# A minibinder for a Paracoccus stress responsive A/B barrel domain

The target is a stress responsive A/B barrel domain from Paracoccus, possibly one domain of a longer protein.

Target sequence: MLRHIVMFNLKDGVARDDPRVDKAVRMIAALPDQIDSVVEAELGWDTSRKPHSLDYATLWKFHDAEGLARYSAHPAHLAVLEATRDIFDAKIADYLLTE

Starting design, a 94-residue minibinder: QNYSDKNLPEWYKELVDVFAKLSSLVFIGKVESQEEFLKAFDELAKKYAKTEKAKEVAEKARKALEEAVKKGKSLMALLNTFISVMLEEYKKAQ

The predicted pose of the binder on its target:
């Protein structure tokens, strides 16, 4: 199993209630139903608001690197990349699960 | 738009097979150079890009990959080049 984590910060000047933000988050939330290689997905806005907190977190599970690559090449995911490009900065971590 | 896997054109799914397997080889370290990348691309495209449209798009991708190799692009940039060609052709077909 492979864990894919994407953490987002809103770009400077982008408000949390910007309609583009709501649209992008809804598009992200739709991905598990559109992309067969997604084993699990968990999504959420940060509630802690600490100085080092990020804004929006997404956790994904795939069977392996091939599954992640299928997700990356999927048109639904590519549409998400376009929708997020101007409103979110992203940081990514990928690692193998021992089980 | 409805991007469900069952609604994707067969030619696109064939290229996703090529991309996913090639990306996996890069990720696990079995492809480590641009030369190995192009060789693996050619072998995988021959095996998985079976429709005429997939073969056409694979040829376009191969040319773009050659240009990127000549410019000294990284393996990750080569993967991005391939997926960019796939997406461009997908959008034209819609």
């Amino acid at each position: 199993m492979l864990r894919h984590i994407v953490m987002f910060n809103l770009k400077d000047g982008v408000a949390r209630d910007d309609p583009r933000v709501d649209k992008a988050v809804r598009m992200i939330a739709a991905l598990p139903d559109q992309i067969d290689s997604v084993v699990e997905a968990e999504l959420g806005w940060d509630t802690s608001r600490k100085p080092h907190s990020l804004d929006y977190a997404t956790l994904w599970k795939f069977h392996d690197a091939e599954g992640l690559a299928r997700y990356s090449a999927h048109p639904a995911h590519l549409a998400v990349l376009e929708a997020t490009r101007d409103i979110f900065d992203a940081k990514i971590a990928d690692y193998l699960l021992t089980e | 738009q409805n991007y469900s896997d069952k609604n994707l054109p067969e030619w696109y799914k064939e290229l996703v097979d090529v991309f996913a397997k090639l990306s996996s080889l890069v990720f696990i370290g079995k492809v480590e150079s641009q030369e190995e990348f192009l060789k693996a691309f050619d072998e995988l495209a021959k095996k998985y890009a079976k429709t005429e449209k997939a073969k056409e798009v694979a040829e376009k991708a191969r040319k773009a990959l050659e240009e990127a190799v000549k410019k000294g692009k990284s393996l990750m940039a080569l993967l991005n080049t391939f997926i960019s060609v796939m997406l461009e052709e997908y959008k034209k077909a819609q």

The site is mainly a helical stretch of the target from A65 to E82, which includes the loop residue H74, together with the nearby Q34 to D36. It offers alanines, P75 and L78 for nonpolar packing, and E66, R70 and E82 for charge pairing. The binder meets it with its N-terminal loop, helix 1 and helix 4.

All complexes here are computer models, and all binding outcomes are predictions drawn from them, not measurements. Each trial makes one or two replacements in the baseline, the best design so far, and is compared with it.

Trial 1. The replacements are S24V in helix 1, where serine rests against target E66, and Y90F in helix 4, where tyrosine lies on target P75. The pair is a large predicted gain for binding. V24 covers target A65 as well as E66, while F90 keeps the proline contact. Along helix 1, V16 picks up target A73 and A20 trades target R70 for A69, though F27 draws away from target A65. Valine plausibly suits this alanine-rich surface better than a polar serine, but the trial cannot divide the credit. Both replacements enter the baseline.

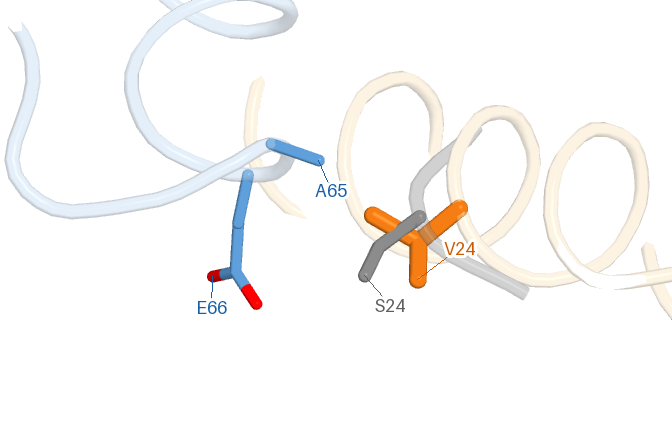
S24V beside target A65 and E66, with the old side chain in gray, the new one in orange and target residues in blue. Only one of the repeated predictions is pictured each time, with dashes for its possible hydrogen bonds; the text follows the consensus of the predictions, so the two can differ.

Trial 2. F19M changes a helix 1 phenylalanine that sits on target A69 and A73. The predicted effect on binding is strongly unfavorable. Methionine still reaches both alanines, but binder V16 and I83 lose target A73, and binder D17 comes close to the like-charged target E66. The flexible side chain may let the surrounding packing shift, although its own contacts do not explain so large a loss. F19 stays.

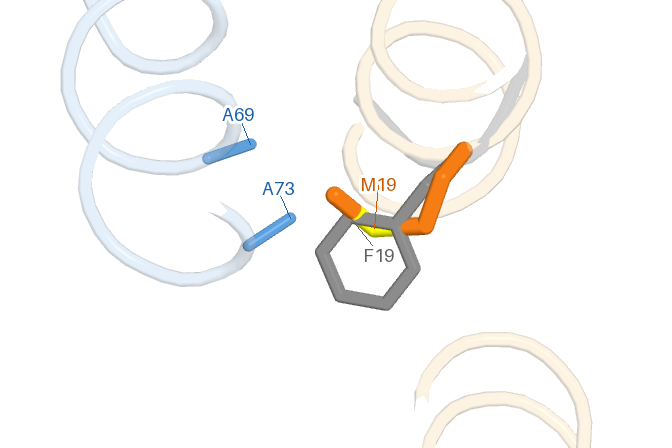
F19M with target A69 and A73.

Trial 3. V24S restores serine where valine covers target A65 and E66, and F90L changes the ring lying on target P75. This variant is predicted to bind less tightly than the baseline. S24 only grazes its two neighbors, whereas L90 still meets P75. Binder A20 gains target E66 and R70, and binder Y3 leaves target A76 and moves its backbone hydrogen bond from target H74 to Q34. Thinner packing at position 24 is a likely cause, though leucine may contribute. Neither replacement is kept.

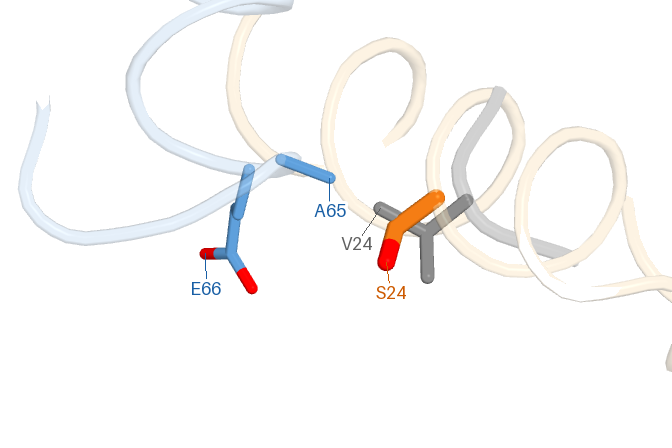
V24S with target A65 and E66.

Trial 4. Y3F alters a loop tyrosine that lies on target P75 and A76 and hydrogen bonds through its backbone to target H74. D17K reverses the charge of a helix 1 aspartate paired with target R70. Following these replacements, the binder is expected to bind less tightly. F3 preserves the tyrosine's contacts, but K17 finds no lasting partner, and small packing gains elsewhere evidently do not compensate. The broken salt bridge is the likelier cause, since lysine cannot pair with arginine, but neither change is tested alone. Both are dropped.

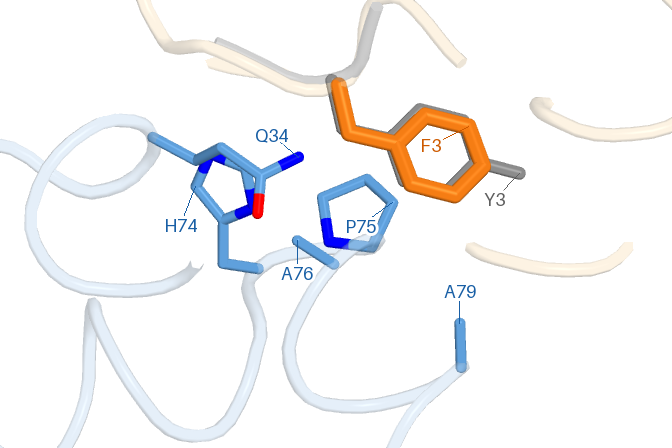
Y3F with target Q34, H74, P75, A76 and A79.

Trial 5. A20V enlarges a helix 1 alanine touching target A69, and K21Y replaces the next residue, which forms a salt bridge with target E66 while lying near the positive target R70. Carrying both, the binder is greatly impaired in predicted binding. V20 touches more of the target, spanning E66, A69 and R70, but Y21 merely brushes E66 and R70. The loss could reflect the missing salt bridge, crowding by valine where the helices approach closely, or both. The baseline is unchanged.

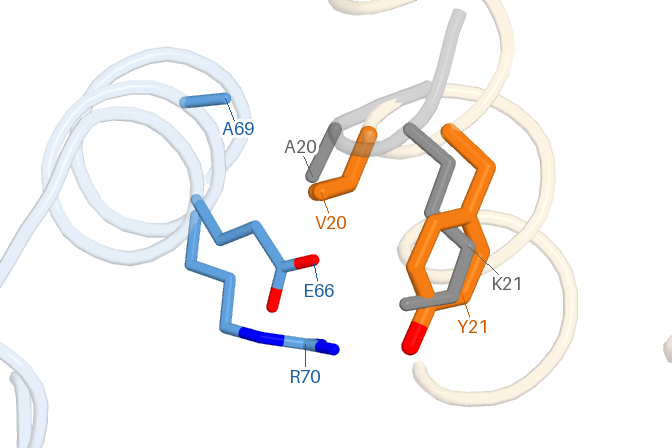
A20V and K21Y with target E66, A69 and R70.

Trial 6. L87Y changes a helix 4 leucine whose only target partner is L78. It is predicted to be favorable for binding. Tyrosine retains L78, extends to target P75 and E82, and forms hydrogen bonds to E82 and to the backbone of target A79. Binder A20 also regains target R70. The residue seems well matched to this spot, with a ring for the nonpolar surface and a hydroxyl for the polar groups at its edge. Y87 joins the baseline.

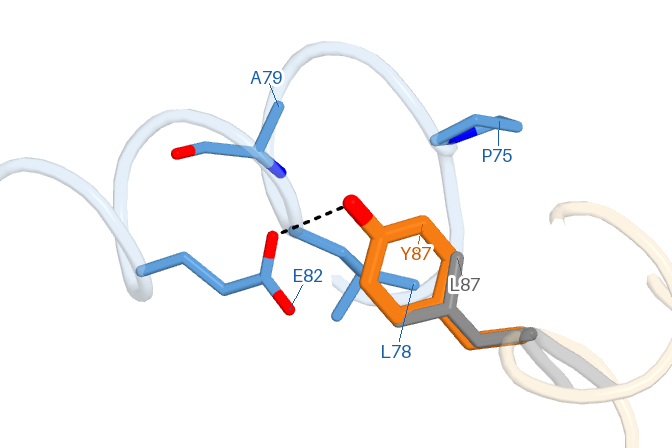
L87Y with target P75, L78, A79 and E82.

Trial 7. E52P replaces a helix 3 glutamate that has no lasting contact with the target. It is binding-neutral in the prediction. Proline makes no contact either, which probably explains the result. Proline can disrupt helices, however, and this outcome does not establish that folding stability is preserved. E52 stays.

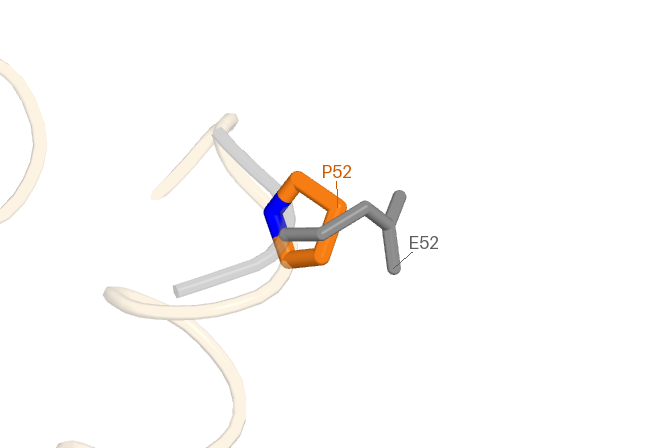
E52P, with no target residue near enough to draw.

Trial 8. F19I changes the helix 1 ring resting on target A69 and A73. The computed effect on binding is neutral. Isoleucine loses A69 and only skims A73, yet fares about as well as phenylalanine, whereas methionine kept both contacts and fared much worse on an earlier baseline. An aromatic ring therefore appears dispensable, and direct contacts do not explain this position's preferences. F19 is retained.

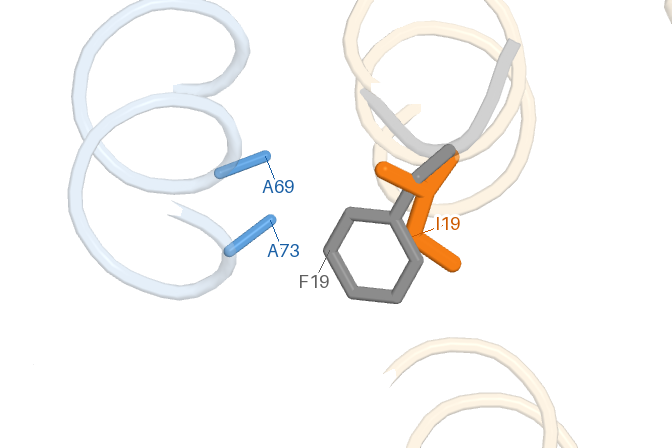
F19I with target A69 and A73.

Trial 9. F90V shrinks the helix 4 residue lying on target P75. The variant is predicted to bind about as tightly as the baseline. Valine still touches the proline, and the backbone hydrogen bond of binder Y3 switches from target H74 to Q34. A modest nonpolar side chain seems sufficient here, at least with Y87 also covering P75. That points toward V24S as the cause of the loss in trial 3, without proving it. F90 remains.

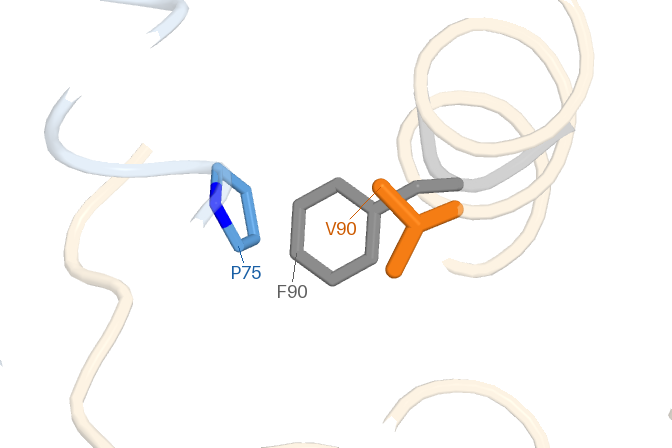
F90V with target P75.

Trial 10. K21I replaces the lysine paired with target E66, and V24L lengthens the valine on target A65 and E66. With these replacements, the binder is expected to bind far less tightly. Neither new residue keeps a stable target contact, so this end of helix 1 loses both a salt bridge and its packing. Leucine may fit less well than the compact valine, but this is also the second large loss involving K21, and the two effects cannot be separated. Both replacements are discarded.

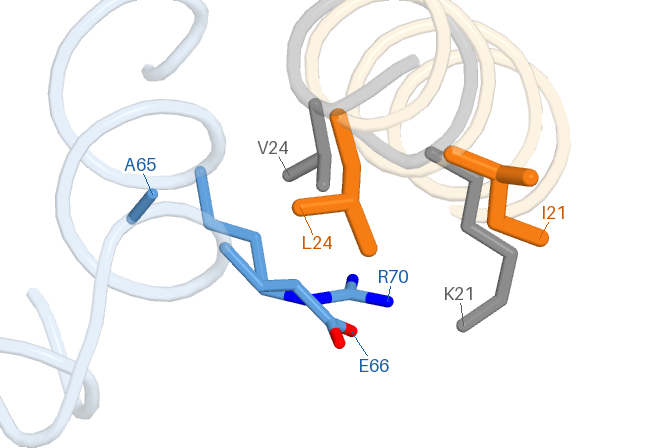
V24L and K21I with target A65, E66 and R70.

Trial 11. E59K in helix 3 and E88A in helix 4 replace two glutamates, neither of which holds a contact with the target. Carrying them, the binder is essentially unchanged in predicted binding. The new residues also stay clear of the target, suggesting that charge matters little away from the interface. Neither is carried forward.

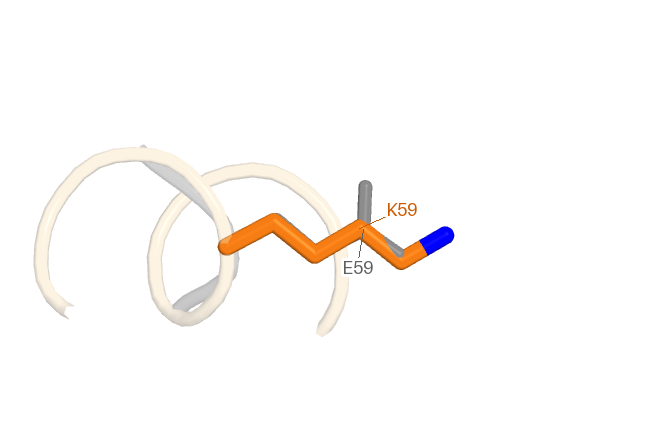
E59K, with no target residue within drawing range.

Trial 12. M76D puts an acid in place of a helix 4 methionine with no persistent target partner. It is neutral for modeled binding. Aspartate gains no partner, so even this sharp change in chemistry appears to leave the interface alone. M76 stays.

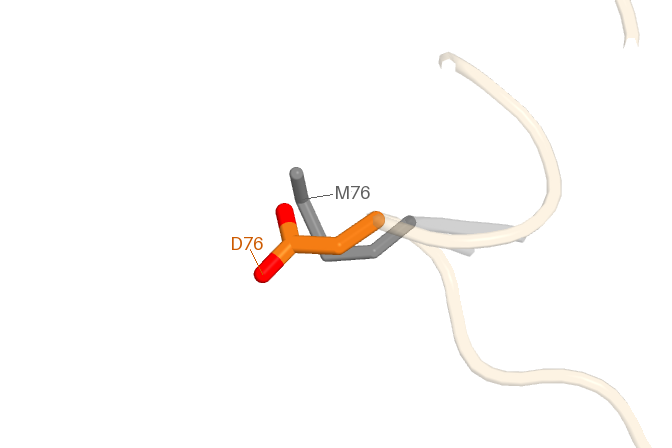
M76D, with no target residue close enough to show.

Trial 13. Y3S replaces the loop tyrosine that engages target H74, P75 and A76, and Y87T replaces the helix 4 tyrosine that engages target P75, L78, A79 and E82. Together they are a large predicted loss for binding. S3 only brushes target D33 and Q34, T87 keeps L78 alone, and binder D5 loses its backbone hydrogen bond to target Q34. The small side chains apparently cannot replace the two rings around P75, and the loop seems to loosen, though each replacement's share is unknown. Both tyrosines stay.

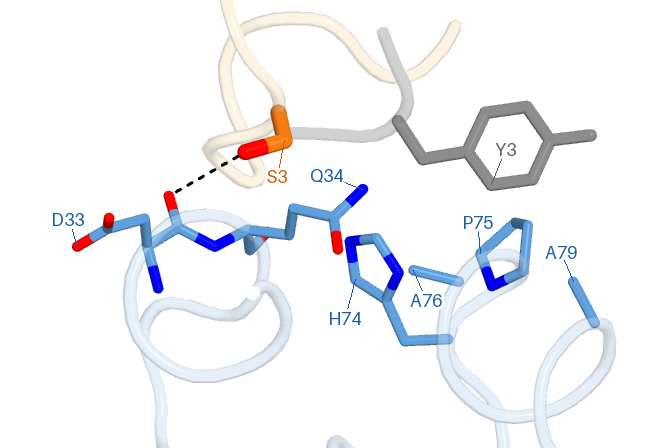
Y3S with target D33, Q34, H74, P75, A76 and A79.

Trial 14. S23V changes a helix 1 serine that grazes target A69, and Y87R changes the tyrosine that spans target P75 and L78 and hydrogen bonds to target A79 and E82. The prediction for binding is strongly unfavorable. V23 now rests on A69, but R87 keeps only L78 and forms no salt bridge with E82 despite its opposite charge. Losing the tyrosine's reach and hydrogen bonds is the likely cause, consistent with trials 6 and 13, although V23 may also play a part. Neither is adopted.

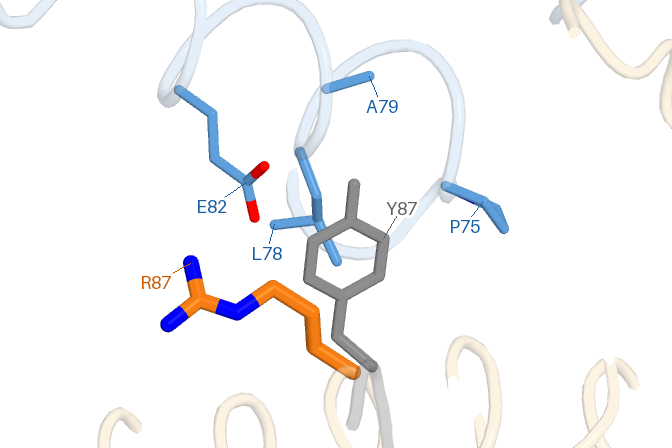
Y87R with target P75, L78, A79 and E82.

Trial 15. F27E replaces a helix 1 phenylalanine that makes glancing contact with target A65. The variant is predicted to bind about as well as the baseline. Glutamate touches A65 just as lightly, so the position probably lies at the rim, where a charge can remain in water. F27 is retained.

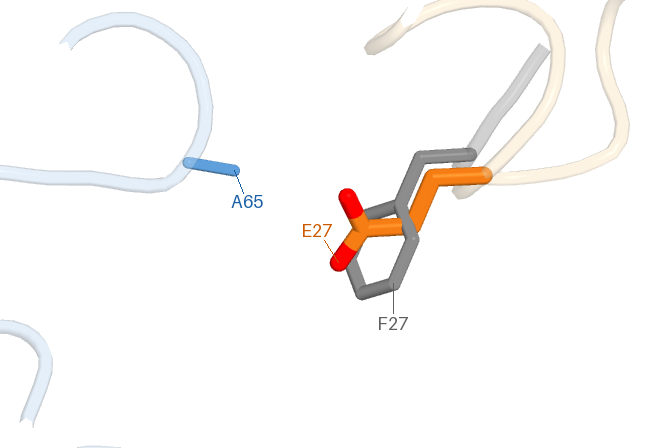
F27E with target A65.

Trial 16. S33T adds a methyl group to a binder loop serine that has no lasting target contact. The binder is expected to bind about as tightly as before. Threonine also stays off the target, and a conservative change there presumably has little to act on. S33 remains.

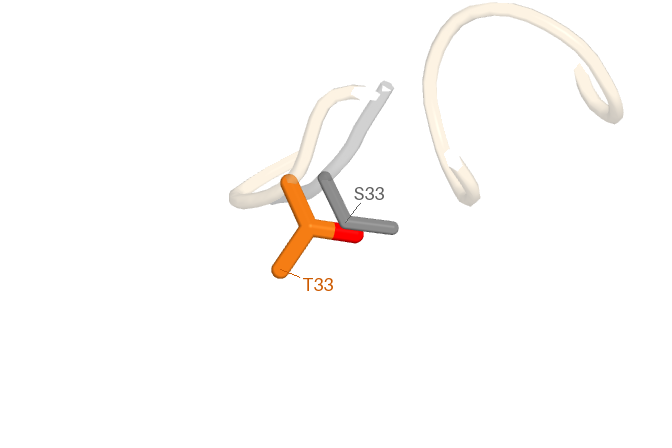
S33T, with no target residue near enough to appear.

Trial 17. E10Q removes the charge from a helix 1 glutamate with no stable target partner. Carrying it, the binder is about unchanged in computed binding. Glutamine makes no lasting contact either, suggesting that this charge contributes little to recognition. E10 stays.

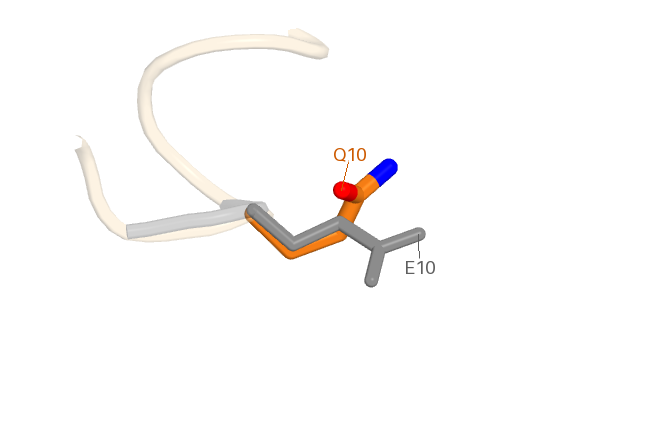
E10Q, with no target residue close enough to draw.

The best design is the baseline set in trial 6, carrying S24V, L87Y and Y90F. It is predicted to bind far better than the starting design, and its interface is modeled with confidence.

Final sequence: QNYSDKNLPEWYKELVDVFAKLSVLVFIGKVESQEEFLKAFDELAKKYAKTEKAKEVAEKARKALEEAVKKGKSLMALLNTFISVMYEEFKKAQ

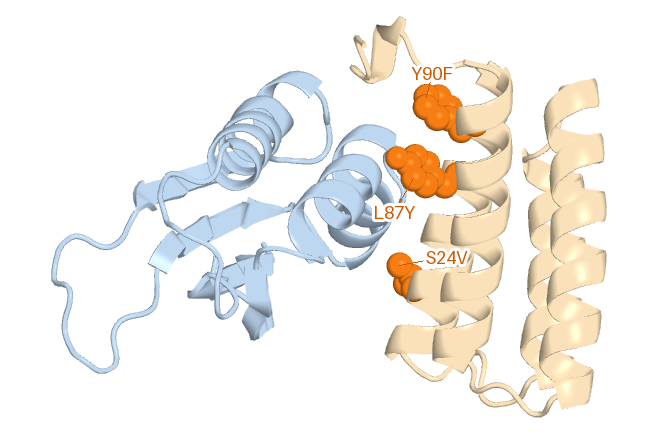
The whole final complex, with the target in pale blue, the binder in pale orange and the side chains that differ from the start as orange spheres.

For this target, the predictions favor nonpolar cover around its P75 and L78. The clearest single preference is tyrosine at binder position 87, which combines that packing with hydrogen bonds to target A79 and E82. An aromatic residue at binder position 3 also appears useful, while position 90 accepts phenylalanine or valine. Binder D5, L8, Y12, I83 and K91 complete this part of the modeled interface, but their preferences are untested.

Along binder helix 1, the predictions favor valine at 24 against target A65 and E66, phenylalanine or isoleucine at 19, an acid at 17 for target R70, and lysine at 21 for target E66, with alanine the safer choice at 20. Apart from position 19, this evidence comes from paired replacements and is less certain.

They argue against methionine at binder position 19 and, more tentatively, against breaking either helix 1 salt bridge, placing serine or leucine at 24 or serine at 3, and trading Y87 for threonine or arginine. Replacements at the rim or away from the site, at binder positions 10, 27, 33, 52, 59, 76 and 88, make little difference to predicted binding.